Student: Which surface does this minibinder cover? The target is a putative lipoprotein from Saprospira grandis.

Target: MEFVNLQPLQTNYKVKEGQELRYSFTQHSSVGNTGEFEIVDPCIIEFKEKIVDYKLKIDESAGEIRPTGGDEARATFIFVAKKKGKTKLKIKQLFRGAVIEEYVMKVVVE

Starting binder: QRPLPETEEEFKELFEEFLREIEEELPYLGVIDSLFRFREFFARKYGRGMTDEEFEIFSYWFFDLYFEYVRGQ

Co-folded model of the target and the binder:
């Protein structure tokens, strides 16, 4: 297991080439409550994928599958440290489609 | 049964109770995660989930207090 958890109040990270950096958050995409990101130097840190785990509930009386809490889900952004250097990774928190807070993380890849 | 707050000042007492309960986890939560945790806390205190109208009103009060007292803004 070679990954680093990104946390809103921790603004400085030192990682090694090949390490993953992960940020997890709860989203409700249909109403614009979600996360976004910006990588200042994508040659140093690369976005790999977003994993989304939906909560689903089967409504057998109606023969439907119905998500618990609409489309609420636990999401994880996964980034990879590709190249030695320094960059910033910005994690944005959106409420109803508007950015309401941004976490700026200084990342040193060594 | 606890009465619903009708002003931001009344809401502040509920918000402070929430912060005390979640204090150790708060550094690991973004603002939206914190809001959703507050929604869960509300459900425990009132024995029911927030209505959509309540969530809209309380989310704005929550953000005002959160940025003032948690982020120092």
């Amino acid at each position: 297991m070679e990954f680093v958890n990104l946390q809103p109040l921790q603004t400085n990270y030192k990682v090694k080439e090949g390490q993953e950096l992960r940020y997890s958050f709860t989203q409700h995409s249909s109403v614009g409550n979600t996360g976004e990101f910006e990588i200042v130097d994508p040659c140093i840190i690369e976005f790999k994928e977003k994993i989304v785990d939906y909560k689903l509930k089967i409504d057998e009386s109606a023969g439907e599958i119905r998500p618990t809490g609409g489309d609420e889900a636990r999401a994880t952004f996964i980034f990879v440290a590709k190249k030695k250097g320094k960059t910033k990774l910005k994690i944005k928190q959106l409420f109803r489609g508007a950015v309401i807070e941004e976490y700026v993380m200084k990342v040193v890849v060594e | 049964q606890r009465p619903l707050p009708e002003t931001e000042e009344e809401f502040k007492e509920l918000f402070e109770e929430f912060l005390r309960e979640i204090e150790e986890e708060l550094p690991y939560l973004g603002v939206i995660d914190s809001l959703f945790r507050f929604r869960e806390f509300f459900a425990r205190k009132y024995g029911r989930g927030m209505t959509d109208e309540e969530f809209e009103i309380f989310s704005y009060w929550f953000f005002d207090l959160y940025f003032e007292y948690v982020r120092g803004q």

Tutor: Mostly strands and adjoining loops. The target's Phe95 and Ile100 offer a hydrophobic patch, with polar Thr26 and charged Glu72, Arg74, Arg96 and Glu101 around it, all met by the binder's second and third helices. Every structure and effect here is computed, with no experimental confirmation.

Student: What does the candidate p.Val31Tyr/p.Phe63Met/p.Arg71Asn do?

Tutor: The modelled interface deteriorates sharply, leaving no reliable placement. In the parent sequence, the best design so far, binder Val31 rests against target Gln93 and Ile100, Phe63 covers target Phe95 and Ile100, and Arg71 pairs with target Glu101. Tyrosine may crowd the first site, while the other swaps remove a ring and a charge.

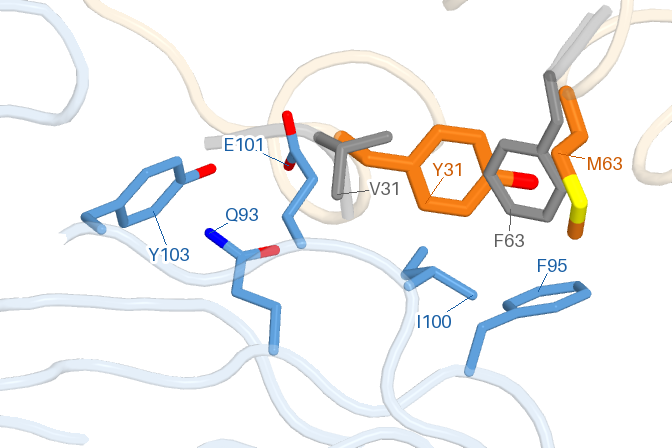
Swaps p.Val31Tyr/p.Phe63Met near target Gln93, Phe95 and Ile100, with old side chains gray, new ones orange and target residues blue. Dashes in these pictures mark polar contacts in a single prediction; a bond that most other predictions lack is treated as absent in the text.

Student: And p.Asp33Pro/p.Phe63Val?

Tutor: Predicted binding is much weaker, and the pose is uncertain. Binder Asp33 hydrogen-bonds to target Thr26, backbone included, and forms a salt bridge with target Arg74. Proline cannot replace those bonds, and valine probably covers less of the hydrophobic patch than Phe63.

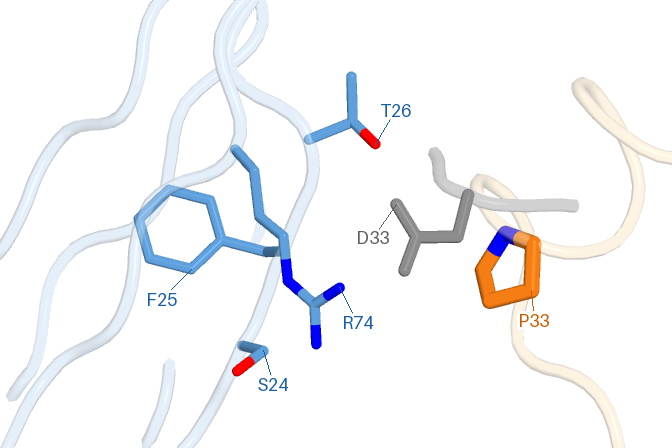
Swap p.Asp33Pro beside target Thr26 and Arg74.

Student: How about p.Leu29Val/p.Tyr66Lys?

Tutor: Predicted binding is reduced, with no dependable pose. Binder Leu29, in a loop, only grazes target Pro8, as Tyr66 does target Glu101. Such faint contacts don't explain the loss.

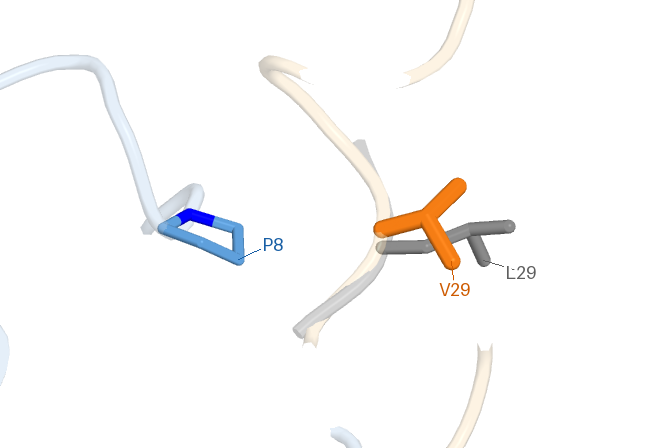
Swap p.Leu29Val near target Pro8.

Student: What happens with p.Ile32Phe/p.Arg71Lys?

Tutor: The pair is expected to reduce affinity greatly, and the binder cannot be placed with confidence. Its Ile32 lies against target Phe95 and Ile100, and its Arg71 reaches target Leu9 and Glu101. Phenylalanine adds bulk and lysine has a different charged tip, but either could be responsible.

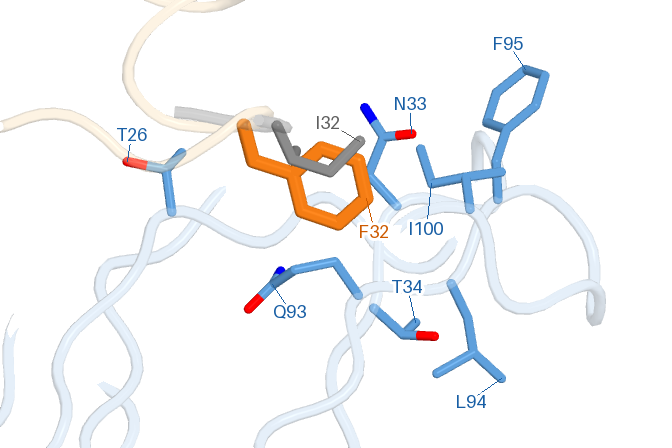
Swap p.Ile32Phe among target Thr26, Gln93, Phe95 and Ile100.

Student: And p.Tyr28Ala/p.Gly30Glu?

Tutor: The modelled interface deteriorates, and its geometry becomes doubtful. Alanine removes the ring that leans on target Gln7. Binder Gly30 sits in a loop skimming target Pro8, Tyr23 and Tyr103, where glutamate may lack room.

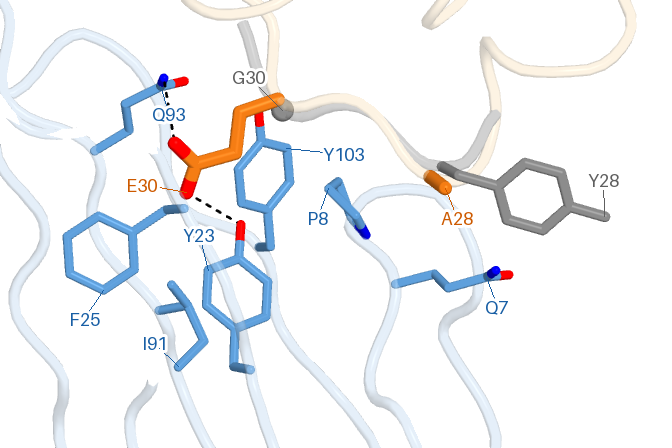
Swaps p.Tyr28Ala/p.Gly30Glu near target Gln7, Pro8, Tyr23 and Tyr103.

Student: What about p.Ile32Phe/p.Phe36Tyr?

Tutor: This is predicted to boost binding greatly, and it becomes the parent sequence. Binder Phe32 gives up isoleucine's contact with target Phe95, keeps Ile100, and adds Thr26, Asn33, Gln93 and Leu94. Binder Tyr36 stays against target Thr26, reaches Glu72, and hydrogen-bonds to His28 and Asn33, so its hydroxyl seems to suit that polar edge. Binder Tyr60 now meets target Phe95, while Leu35 and Phe55 leave it. Phe32 also appears in the poor candidate with Lys71, so its partner swap evidently matters.

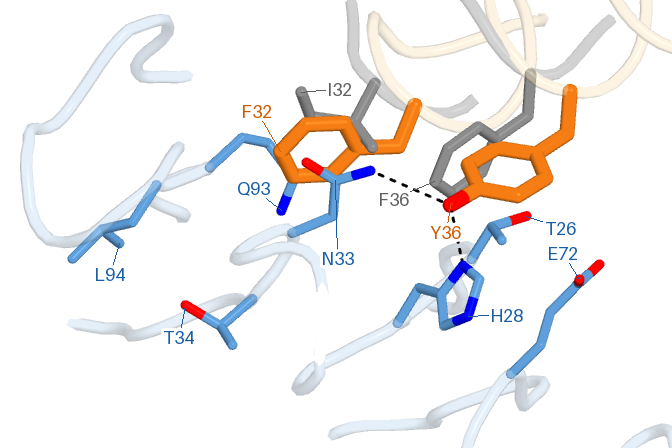
Swaps p.Ile32Phe/p.Phe36Tyr among target Thr26, His28, Asn33 and Gln93.

Student: How does p.Glu56Asp/p.Val70Lys compare with that?

Tutor: Predicted binding is stronger, so both swaps are carried forward. Binder Asp56 keeps the salt bridge to target Arg96 with a shorter, less flexible side chain. Binder Lys70 brushes target Glu101, where valine has no lasting contact. That glutamate gains a hydrogen bond from binder Tyr66 but loses its salt bridge to Arg71. The credit cannot be divided.

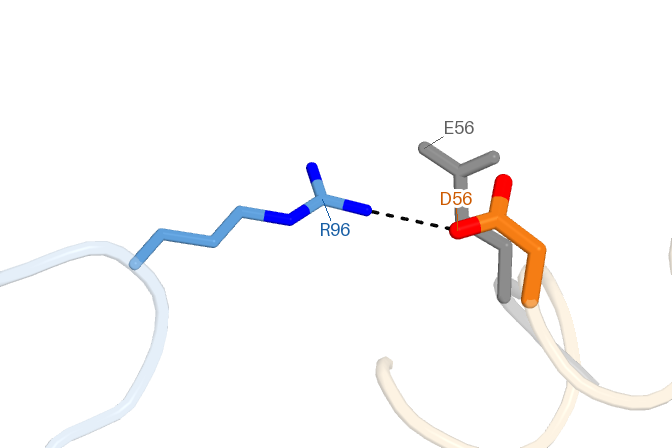
Swap p.Glu56Asp beside target Arg96.

Student: And p.Phe55Leu/p.Phe67Tyr?

Tutor: The modelled interface deteriorates markedly. Binder position 55 barely reaches the target with either residue, while Tyr67 loses phenylalanine's contacts with target Ile100 and Glu101. Binder Tyr36 also parts from target His28, so the disturbance seems to spread beyond the swapped sites.

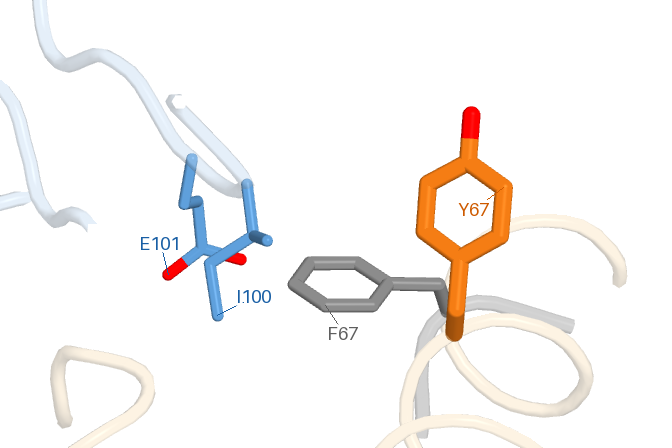
Swap p.Phe67Tyr near target Ile100 and Glu101.

Student: What comes of p.Leu35His/p.Arg39Lys/p.Leu65Ala?

Tutor: Predicted binding is weaker. Binder His35 turns a faint touch on target Asn33 into a hydrogen bond. Lys39 keeps the salt bridge to target Glu72 without arginine's closeness to the like-charged target Lys55. However, binder Tyr36 loses target His28, and binder Val31 loses a backbone bond to target Glu101. Position 65 has no steady target contact either way, so any effect of alanine is probably indirect.

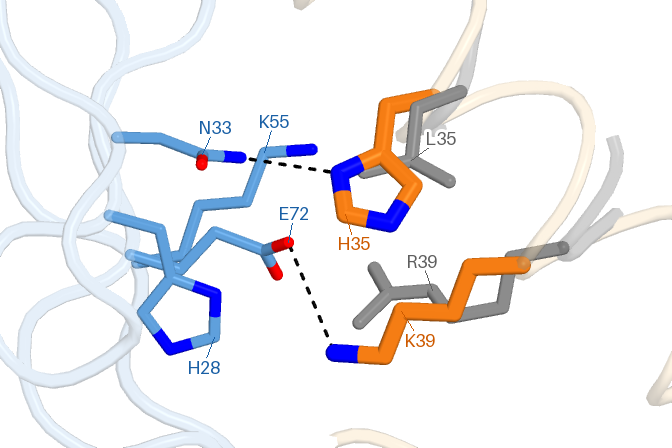
Swaps p.Leu35His/p.Arg39Lys near target His28, Asn33, Lys55 and Glu72.

Student: And p.Asp33Gly/p.Leu35Ile?

Tutor: These are predicted to diminish binding severely. Neither new residue holds a target contact. Binder Leu35 has little to lose, whereas Asp33 has its bonds to target Thr26 and Arg74, making glycine the likelier cause.

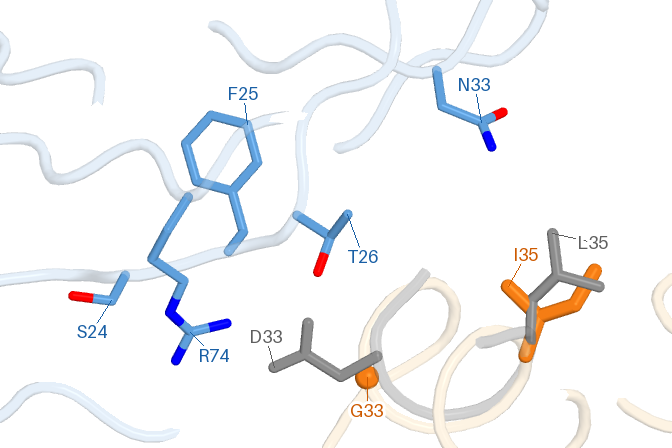
Swaps p.Asp33Gly/p.Leu35Ile near target Thr26, Asn33 and Arg74.

Student: What about p.Phe32Asp/p.Tyr36Asn/p.Phe67Trp?

Tutor: Predicted binding is far weaker, and the binder shifts. Its Asp32 bonds to the target's Thr26 backbone and Arg74, its Asn36 bonds to Thr26, and its Trp67 keeps target Ile100 and Glu101. But binder Asp33 loses its own bonds to Thr26, and the broad coverage of two rings is gone. The new polar contacts apparently cannot compensate.

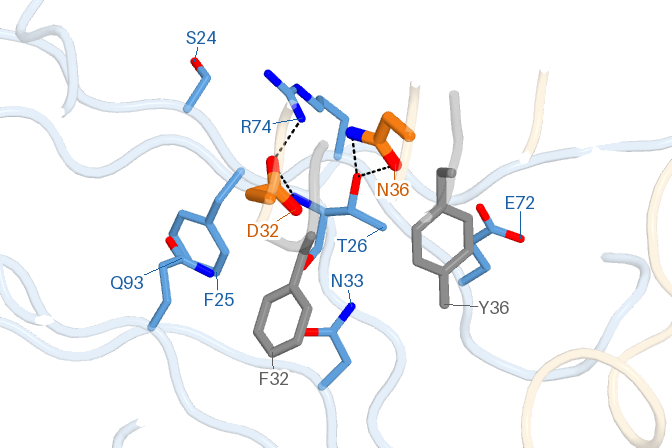
Swaps p.Phe32Asp/p.Tyr36Asn near target Phe25, Thr26 and Arg74.

Student: And p.Leu35Ala/p.Phe63Met?

Tutor: Predicted binding is heavily reduced. Binder Ala35 loses a slight touch on target Asn33, and Met63 keeps target Phe95 but misses Ile100. Binder Val31 also loses target Gln93 and its backbone bond to Tyr103. A ring at 63 may be needed to span the patch, though no candidate changes it alone.

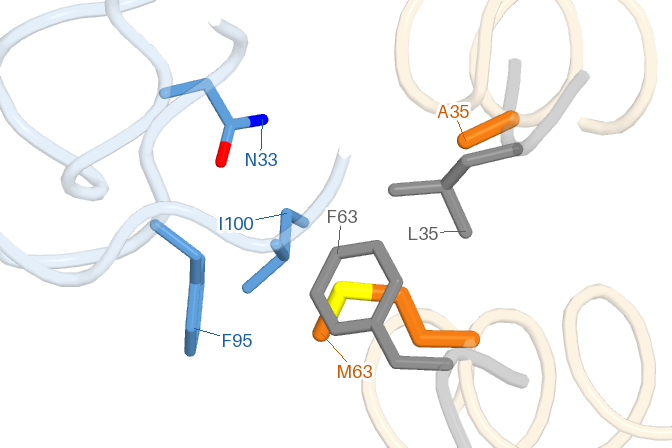
Swaps p.Leu35Ala/p.Phe63Met near target Asn33, Phe95 and Ile100.

Student: How does p.Val31Phe/p.Lys70Arg fare?

Tutor: The modelled interface deteriorates badly, with no trustworthy pose. Binder Lys70 is peripheral, but binder Val31 nestles against target Gln93, Ile100 and Glu101 while its backbone bonds to Glu101 and Tyr103. As with tyrosine, a large ring may prevent that close approach.

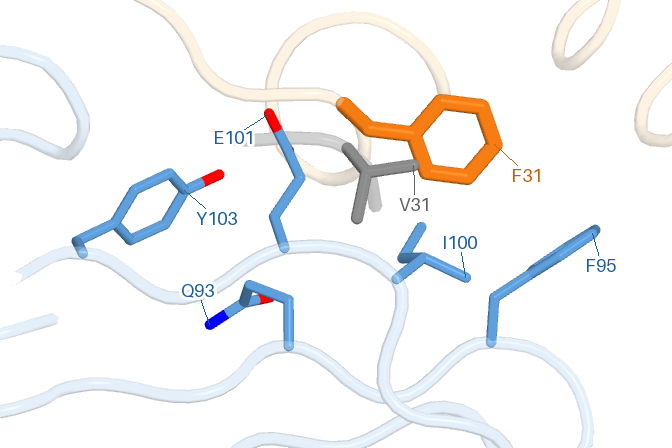
Swap p.Val31Phe among target Gln93, Ile100, Glu101 and Tyr103.

Student: And p.Tyr36Phe/p.Phe67Pro?

Tutor: They are expected to reduce affinity sharply, and the placement is uncertain. Binder Phe36 lacks the hydroxyl that can bond to target His28 and Asn33. Pro67 removes the ring against target Ile100 and Glu101 and may distort the third helix. Either could contribute.

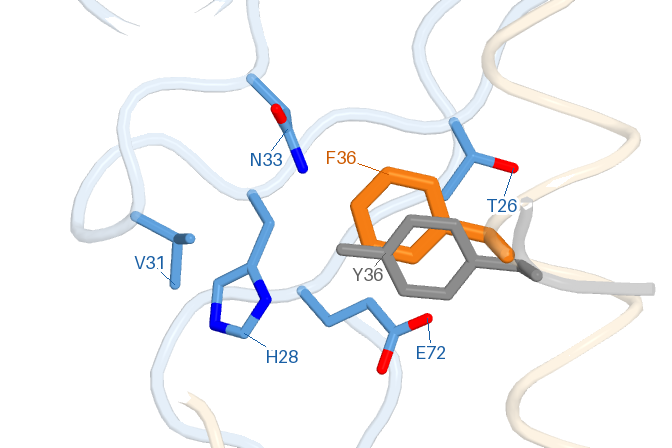
Swap p.Tyr36Phe near target Thr26, His28, Asn33 and Glu72.

Student: What does p.Arg20Glu/p.Phe67Lys do?

Tutor: Predicted binding is essentially unchanged, and the parent sequence stays. Binder position 20 makes no lasting target contact before or after. Lys67 only skims target Ile100, and target Glu101 loses hydrogen bonds to binder Val31 and Tyr66. A ring at 67 therefore looks dispensable here, so lost contact there doesn't fully explain the Tyr67 candidate.

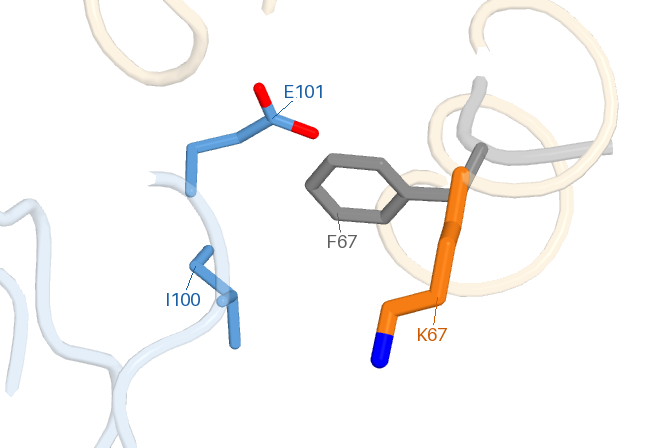
Swap p.Phe67Lys near target Ile100 and Glu101.

Student: And p.Leu35His/p.Arg39Lys/p.Phe55Leu?

Tutor: Predicted binding is improved, and all three swaps are kept. Binder His35 again bonds to target Asn33. Lys39 pairs with target Glu72, avoids target Lys55, and now hydrogen-bonds to target His28. Binder Leu55 settles against the target's Val31, replacing phenylalanine's faint touch on His28, and binder Ser59 meets target Phe95. The binder's own Val31 loses target Ile100 and its backbone bond to Glu101. Each swap also appears in a poorer candidate, so the gain seems to depend on the combination.

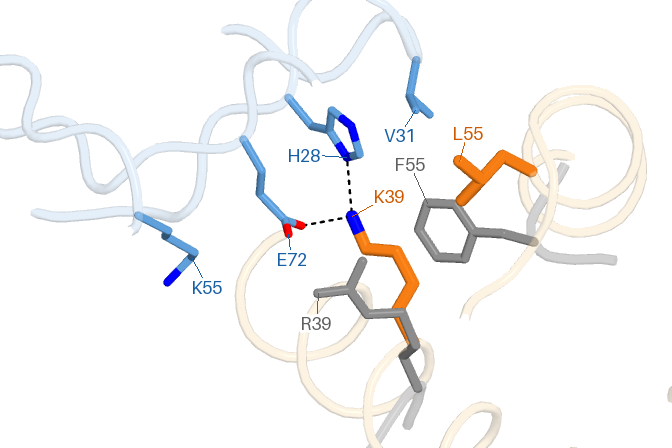
Swaps p.Arg39Lys/p.Phe55Leu near target His28, Val31, Lys55 and Glu72.

Student: Which design is best overall?

Tutor: That last one, with a confident modelled interface and much stronger predicted binding than the start. It carries p.Ile32Phe/p.Leu35His/p.Phe36Tyr/p.Arg39Lys/p.Phe55Leu/p.Glu56Asp/p.Val70Lys.

Final binder: QRPLPETEEEFKELFEEFLREIEEELPYLGVFDSHYRFKEFFARKYGRGMTDEELDIFSYWFFDLYFEYKRGQ

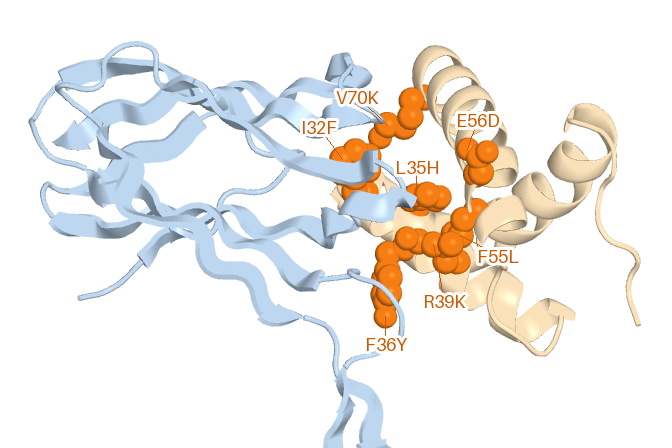
The whole final complex, with the target pale blue, the binder pale orange and side chains that differ from the start as orange spheres.

Student: So what does this target want from a binder?

Tutor: The predictions favor an aromatic core: binder Phe32 spread between target Thr26, Gln93 and Ile100, with Tyr60 and Phe63 on target Phe95. Tyr36 belongs against target Thr26 and Glu72, although its hydrogen bonds don't persist in the final model. Compact Val31 appears to let the binder's backbone reach target Tyr103.

Around that core, they favor matched polar partners: binder Asp33 for target Thr26 and Arg74, and an acid at 56 for target Arg96. Binder His35 for target Asn33 and Lys39 for target His28 and Glu72 are favored when accompanied by Leu55.

They argue against large rings at binder position 31, losing Asp33, small polar replacements at 32 and 36, smaller side chains at 63, and proline in the contact helices. Every candidate combines swaps, so these preferences remain inferences.